A nanobody against an HPt domain from Sulfurovum

The target is an HPt domain-containing protein from an unclassified Sulfurovum, and the chain shown may be just one domain of it.

Target sequence: MQKLIDETEAKAYVFLKEFGFEEDEIVPIVAKGKRDLETTLKNLEQMLSRPEAYSHDQADSILHALKGLLAQMGNKEKAEETEALREHPDRQKMLAWLERSRL

The binder is a nanobody of 118 residues, numbered sequentially along the chain rather than by an antibody scheme.

Starting sequence: QVQLQESGGGLVQAGGSLRLSCAASAALDRFVLVGWYRQAPGKERAAAAAAFLLSGNWAADSVKGRFTISRDNAKNTVYLQMNSLKPEDTAVYYCAAVEESDIDKAYWGQGTQVTVSS

Modelled complex:
Amino acid sequence: MQKLIDETEAKAYVFLKEFGFEEDEIVPIVAKGKRDLETTLKNLEQMLSRPEAYSHDQADSILHALKGLLAQMGNKEKAEETEALREHPDRQKMLAWLERSRL
Amino acid sequence: QVQLQESGGGLVQAGGSLRLSCAASAALDRFVLVGWYRQAPGKERAAAAAAFLLSGNWAADSVKGRFTISRDNAKNTVYLQMNSLKPEDTAVYYCAAVEESDIDKAYWGQGTQVTVSS
Repeated sequence: MQKLIDETEAKAYVFLKEFGFEEDEIVPIVAKGKRDLETTLKNLEQMLSRPEAYSHDQADSILHALKGLLAQMGNKEKAEETEALREHPDRQKMLAWLERSRL
Repeated sequence: QVQLQESGGGLVQAGGSLRLSCAASAALDRFVLVGWYRQAPGKERAAAAAAFLLSGNWAADSVKGRFTISRDNAKNTVYLQMNSLKPEDTAVYYCAAVEESDIDKAYWGQGTQVTVSS
């Protein structure tokens, strides 16, 4: 969770600067994006934590939101990884992805 | 390819209002970022306002409280409502959008001139 958040924060500064935002304008934009990403990742973790709580439709909705948040913060590679998880949904693969994106 | 068409620019006296429109050739939910940028004479292009798909709207401090970005998804159109216009708002205004499927590339409109006279 924190590894992905820190990586995405760094990419968001580069991404927004390339699109003409000033540095002090970027700070609050990235702060909000971090909070939204944290919340969405926590929701995914909770959805995946117990097999009986897993819902394919809910997991797909969360992954779609993750893709959008990662893309708008300039993390193209992670956004593409979440889309790949949506194409062939599997709880175990999603857990593995989440574990690699933590720490 | 996605096309963006701006309209609504013109000449207005200080204190006046204008509404810019940006018609997109694709559904707005394909874009993670839609924004209005402006370039004043002798200055670099700068973001004025933006709408992030999942994180809400943003406006630069210089226009906050005066400019409001909004969207009409049924018309595939993004708006910039500009109130309390000042001569320093004089610029060419560009609509820009970043598609979720390819964030390395932005689509830009042709620009519309806004001139605020004292």

The site is mostly helical. The target offers a hydrophobic patch of Phe15, Leu16, Phe19, Phe21 and Ile29, and a stretch running from Lys67 through Gly68, Ala71 and Gln72 to Lys76. The starting nanobody meets these with framework residues and all three CDR loops. All structures and effects on binding described here come from prediction, not laboratory measurement.

The first mutant, p.Ile103Tyr in CDR3, may well bind less tightly than the starting design. Tyrosine keeps isoleucine's contacts with target Phe15, Ala71, Gly74 and Lys76 and adds a hydrogen bond to the Ala71 backbone. Across the interface, however, binder Ser55 loses its bond to target Asp36, so the ring may be shifting the fit. Ile103 stays.

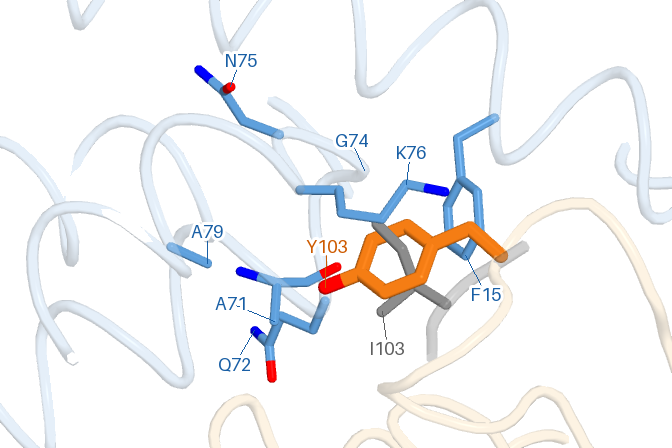
The p.Ile103Tyr mutation near target Phe15, Ala71 and Lys76, with the old side chain gray, the new one orange and target residues blue. Only one of the repeated predictions is pictured each time, with dashes for its possible hydrogen bonds; the text follows the consensus of the predictions, so the two can differ.

Predicted affinity after p.Leu54Asn in CDR2 is about unchanged. Asparagine gives up leucine's contact with target Ala65, keeps Gly68 and Leu69, and adds a hydrogen bond to Gln72 beside the one its backbone already makes. The trade looks even, and leucine remains.

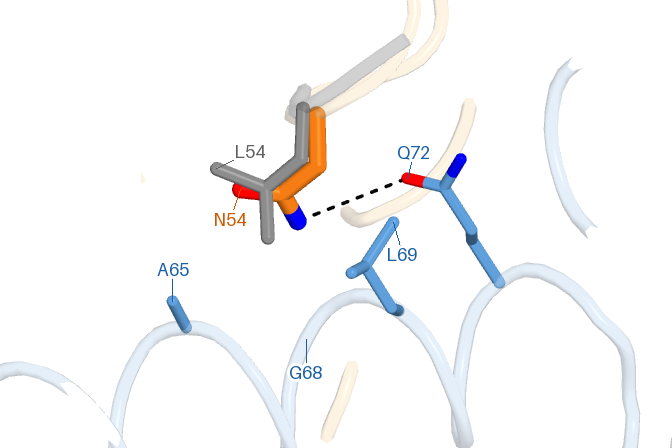
The p.Leu54Asn mutation with target Ala65, Gly68, Leu69 and Gln72.

When p.Trp58Phe is applied in CDR2, modelled binding holds roughly steady. Both rings rest against target Phe21, Glu25 and Ile29, suggesting that the smaller aromatic covers this patch adequately. With nothing gained, tryptophan is kept.

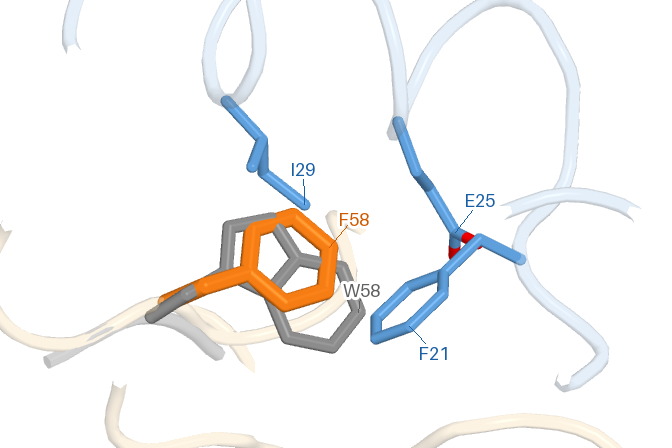
The p.Trp58Phe mutation with target Phe21, Glu25 and Ile29.

The binder next takes p.Val32Phe in CDR1 and p.Leu54Ile, and its predicted grip loosens sharply. Valine had sat against target Ala71 and Gln72, where a ring may not fit. The mutant has no dependable docking to inspect, so neither mutation can be singled out, and both are dropped.

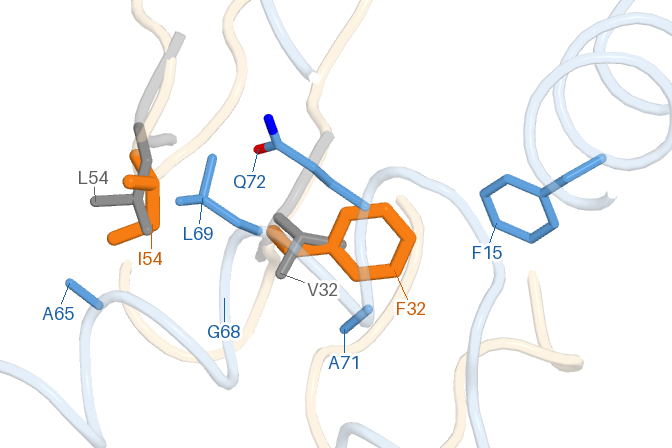
The p.Val32Phe and p.Leu54Ile mutations with target Gly68, Ala71 and Gln72.

Following p.Ser55Thr in CDR2, the binder is expected to bind about as strongly as before. Threonine retains the hydrogen bond to target Gln72 and exchanges the one to Asp36 for contact with Lys32. Either small hydroxyl seems to serve, and serine stays.

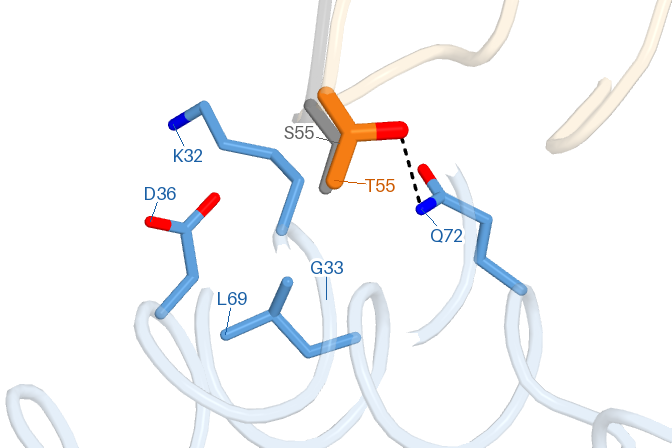
The p.Ser55Thr mutation with target Lys32, Asp36 and Gln72.

Introducing p.Val32His with p.Ala50Ile lowers predicted binding greatly, leaving no reliable complex. Both enlarge a small residue already touching the target, Val32 at Ala71 and Gln72, and CDR2's Ala50 at Phe21. Crowding is plausible at either place, and the pair is discarded.

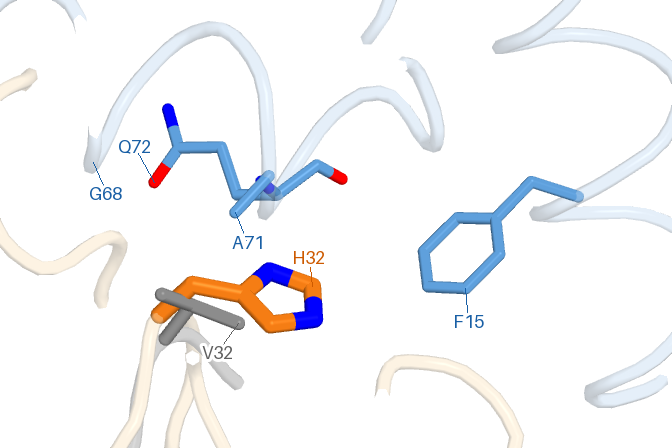
The p.Val32His mutation with target Phe15, Ala71 and Gln72.

The p.Leu54Gly mutant may well bind as tightly as the running best. Leucine's contacts with target Ala65, Gly68 and Leu69 vanish, but the backbone hydrogen bond to Gln72 survives, and binder Glu100 gains a salt bridge to target Lys67. The leucine side chain appears dispensable, though removing it brings no advantage and the design is left as it was.

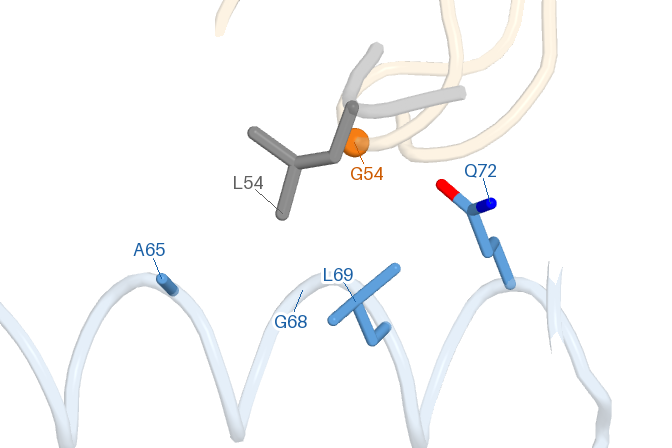
The p.Leu54Gly mutation with target Ala65, Gly68, Leu69 and Gln72.

Computed affinity increases with p.Leu54Tyr and the CDR3 mutation p.Val98Asn. Tyrosine lies across target Gly68, Leu69 and Gln72 and preserves the backbone bond, while Asn98 only grazes Phe15 and the Phe19 that valine had pressed against. Binder Ala47 and Asp61 gain backbone hydrogen bonds, to target Gly20 and Glu25, although binder Tyr37 loses its bond to the Phe19 backbone and Asp104 its salt bridge to Lys76. The interface seems to resettle as a whole, and the credit cannot be divided. This mutant becomes the running best.

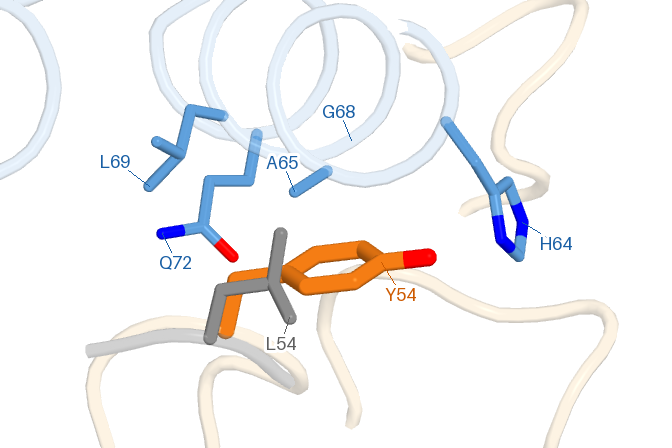
The p.Leu54Tyr mutation with target Gly68, Leu69 and Gln72.

When p.Asn98Asp and p.Asp102Glu are applied in CDR3, binding is predicted to weaken. Asp98 takes over the salt bridge to target Lys76 from position 102, whose longer glutamate now lies against target Glu80. One charge beside target Phe15 and Phe19 and another beside an acid could both be costly. Neither is kept.

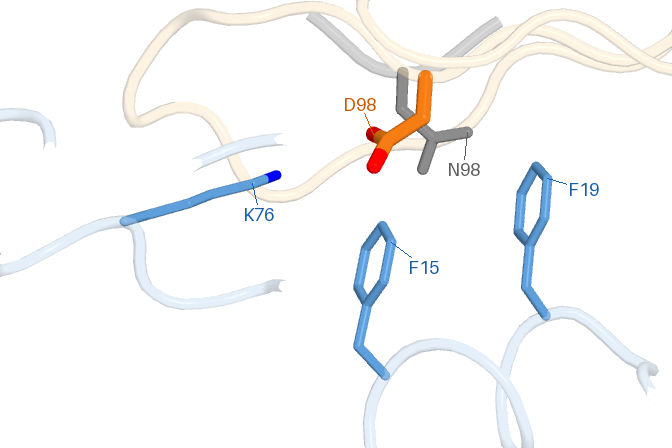
The p.Asn98Asp mutation with target Phe15, Phe19 and Lys76.

The binder is altered by p.Leu53Tyr and p.Trp58Leu, both in CDR2, and its modelled hold becomes much looser. Position 53 still only brushes target Gln72. Leu58 keeps Phe21 and Ile29 but swaps Glu25 for Ile26, and the backbone bond from binder Ala47 to target Gly20 is lost. Since phenylalanine was tolerated, position 58 may need a flat ring, though Tyr53 could also be responsible. Both are rejected.

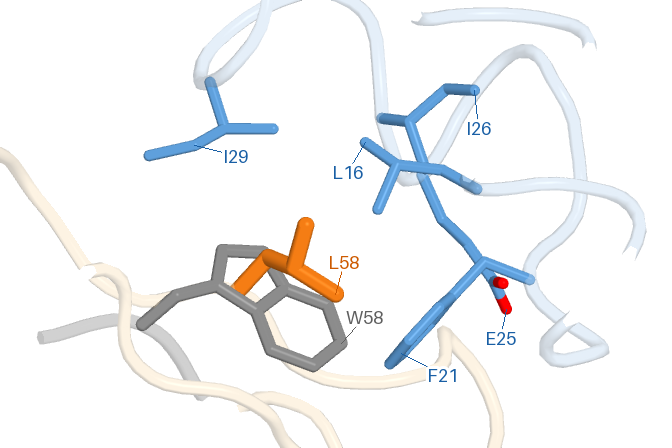
The p.Trp58Leu mutation with target Phe21, Glu25, Ile26 and Ile29.

Following p.Glu100Leu and p.Ala106Trp in CDR3, predicted binding is far weaker. The positions keep their partners, target Lys67 and Phe19 respectively, but binder Phe52 leaves target Phe21 and the bond to Gly20 again breaks. Leucine cannot complement a lysine's charge, and tryptophan may wedge the surfaces apart. The running best stands.

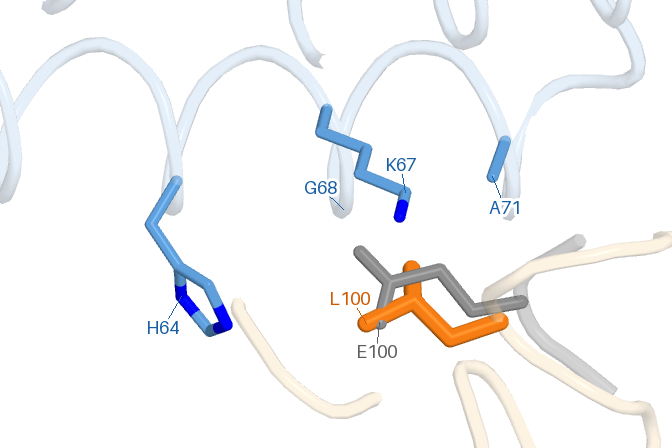
The p.Glu100Leu mutation with target Lys67, Gly68 and Ala71.

Introducing p.Leu33Phe in CDR1 and p.Ser101Trp in CDR3 cuts computed binding severely. Leu33 had contacted target Phe15, while Ser101 lay at the fringe near Lys76 and Glu80. Added bulk is a possible cause, but with no trustworthy placement of the mutant the contacts cannot say. Neither goes forward.

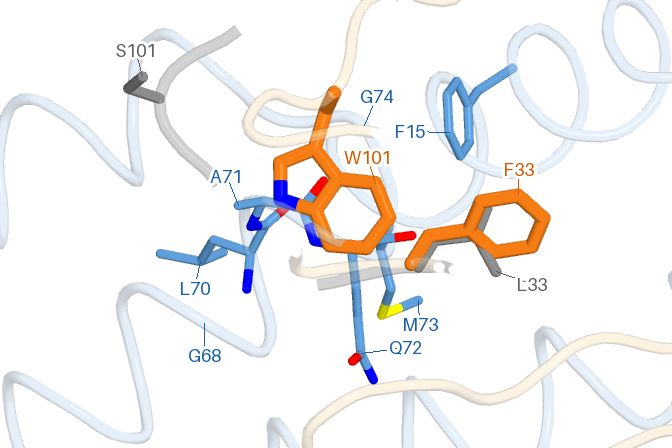
The p.Leu33Phe and p.Ser101Trp mutant laid onto the earlier design's pose, with target Phe15, Ala71 and Gln72.

Taken alone, p.Tyr54Asp may well make the binder far weaker than the running best, and no convincing complex forms. Asparagine and glycine were tolerated here in the starting background, so loss of size is an incomplete explanation. More likely, a negative charge is unwelcome against target Gly68 and Leu69. Tyrosine stays.

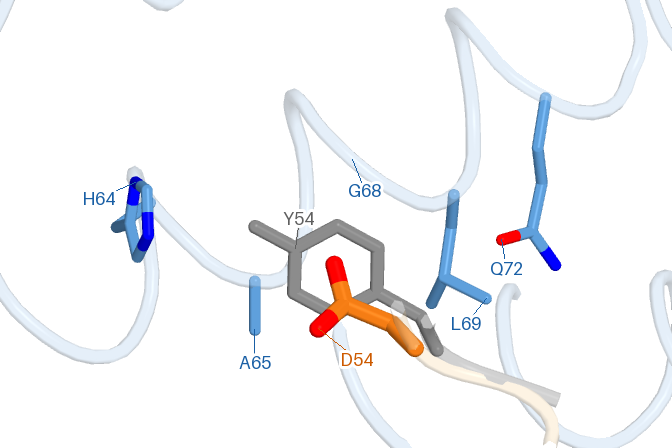
The p.Tyr54Asp mutation with target Gly68, Leu69 and Gln72.

Predicted affinity falls steeply with p.Phe52Pro in CDR2. Phenylalanine spans target Leu16, Phe21, Ile29 and Gln72, whereas proline scarcely reaches Gln72. This presumably empties the hydrophobic centre of the interface and may also distort the loop, so Phe52 is retained.

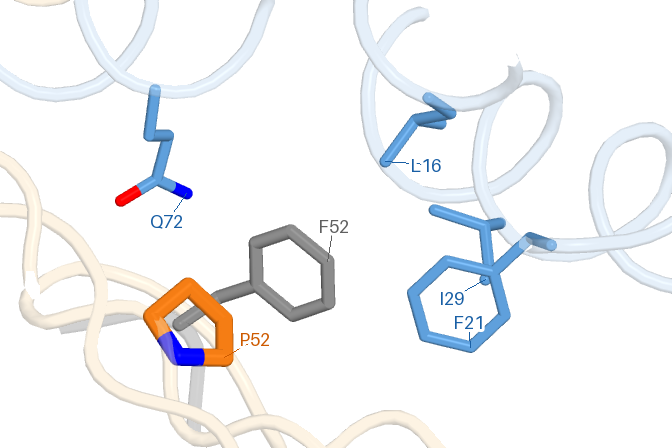
The p.Phe52Pro mutation with target Leu16, Phe21, Ile29 and Gln72.

When p.Ser55Asn and p.Glu100Leu are applied, the model expects binding to weaken. Serine's hydrogen bonds to target Asp36 and Gln72 give way to one with the Ile29 backbone and a contact with Lys32, while Leu100 stays against Lys67. Losing the Gln72 bond, which threonine preserved, may matter, but so may losing the glutamate. Both are set aside.

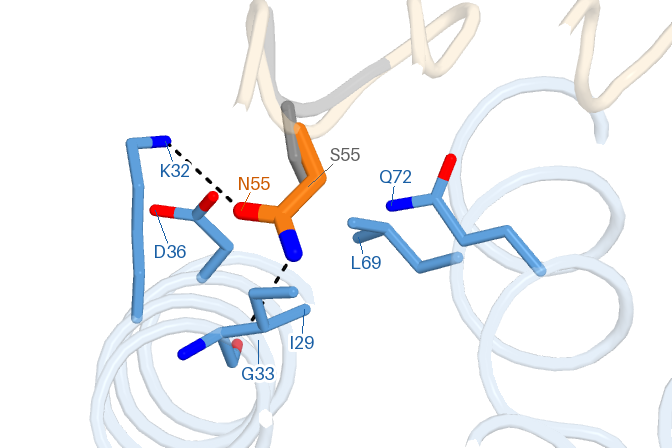
The p.Ser55Asn mutation with target Ile29, Lys32, Asp36 and Gln72.

The binder takes p.Leu53Arg and p.Ser101Asn, and its predicted grip tightens. Both positions had been marginal to the interface. Now the Arg53 backbone hydrogen-bonds to target Gln72, and Asn101 bonds to target Lys67, which binder Glu100 no longer touches. Either new bond could account for the gain, and the pair is carried forward.

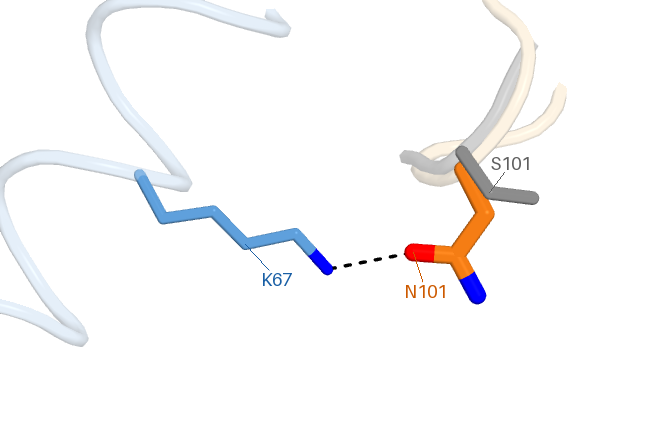
The p.Ser101Asn mutation with target Lys67.

Following the reversion p.Asn101Ser, the binder is predicted to bind more strongly still. The bond to target Lys67 disappears and serine returns to the fringe near Lys76 and Glu80, so the contacts do not explain the improvement. The comparison does isolate Arg53 as the helpful half of the previous pair, perhaps through how it sets the loop backbone. This is the new running best.

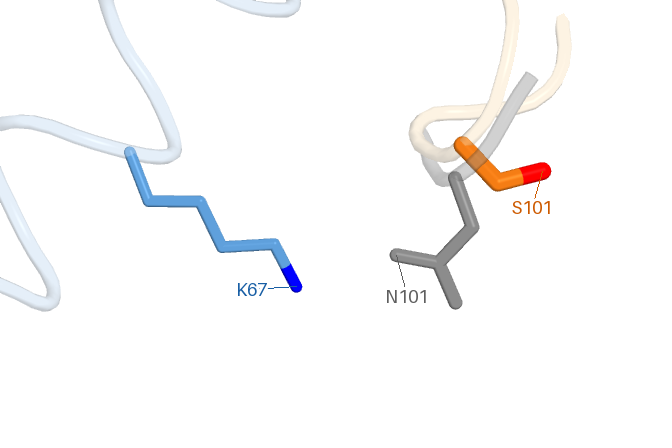
The p.Asn101Ser mutation with target Lys67.

Introducing p.Val32Gln greatly lowers modelled binding. Glutamine touches target Ala71 as well as valine's partner Gln72, but binder Tyr54 loses its packing against Gln72. Together with the phenylalanine and histidine mutants, this suggests little room at position 32, and valine stays.

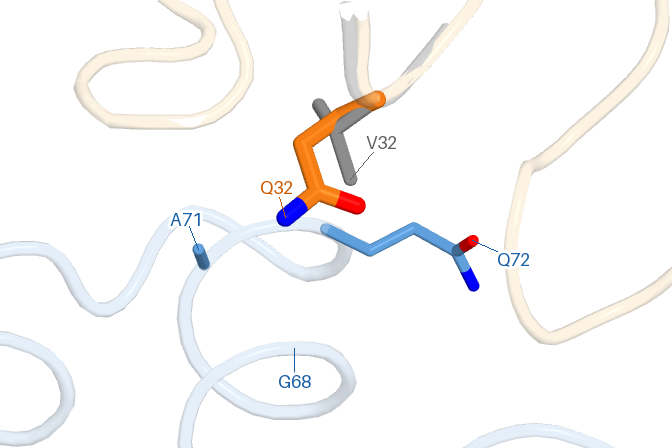
The p.Val32Gln mutation with target Gly68, Ala71 and Gln72.

The mutant carrying p.Ser101Trp and p.Ile103Phe may well bind far less tightly than the running best. Trp101 moves in against target Phe15, Leu16, Gln72 and Met73, while position 103 shifts from Phe15 and Gln72 to Glu18 and Phe19. Binder Val32 and Ala50 lose their contacts with target Gln72 and Phe21. The rings appear to force a poorer arrangement, and both are dropped.

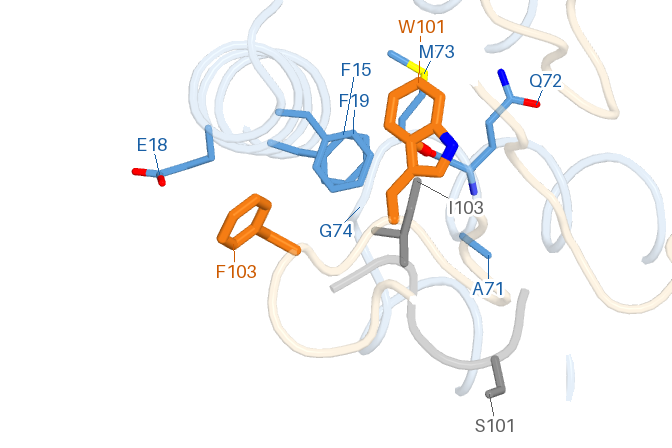
The p.Ser101Trp and p.Ile103Phe mutations with target Phe15, Glu18, Phe19 and Gln72, the old binder laid onto the new pose.

The best design overall carries p.Leu53Arg, p.Leu54Tyr and p.Val98Asn. It is predicted to bind far better than the start, with a confidently modelled interface.

Final sequence: QVQLQESGGGLVQAGGSLRLSCAASAALDRFVLVGWYRQAPGKERAAAAAAFRYSGNWAADSVKGRFTISRDNAKNTVYLQMNSLKPEDTAVYYCAANEESDIDKAYWGQGTQVTVSS

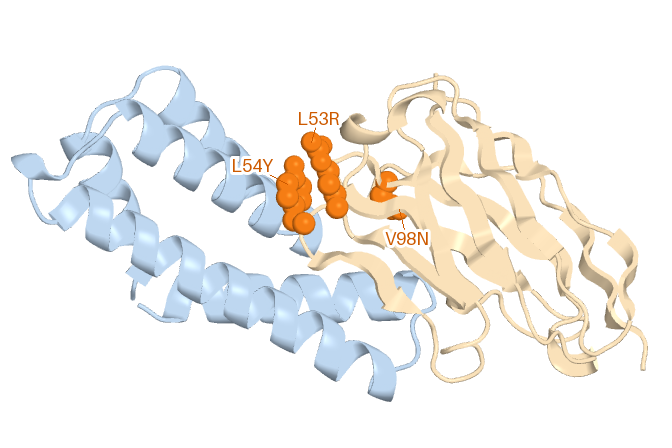
The final complex, with the target pale blue, the binder pale orange and the side chains that differ from the start as orange spheres.

The predictions favor a binder that covers this target's hydrophobic patch while holding its Gln72. That means phenylalanine at binder position 52 and an aromatic ring at 58 over target Phe21 and Ile29, with Leu33 and Ile103 against target Phe15, and Tyr37, Ala106 and Trp108 around target Phe19. Target Gln72 takes hydrogen bonds from the backbones of binder Arg53 and Tyr54 and from a small hydroxyl residue at 55. Tyr54 and Asn98 are supported only as a pair, and binder Asp102 supplies a salt bridge to target Lys76.

The models also favor keeping binder Val32 and Ser101 small and position 103 aliphatic, and avoiding aspartate at 54 or proline at 52. Enlarging binder Ala50 or Ala106, or replacing Glu100 with leucine, looks risky, though each was tried only alongside another mutation. An extra hydrogen bond or a larger side chain is not enough on its own, and the favored designs are those that leave the central packing intact.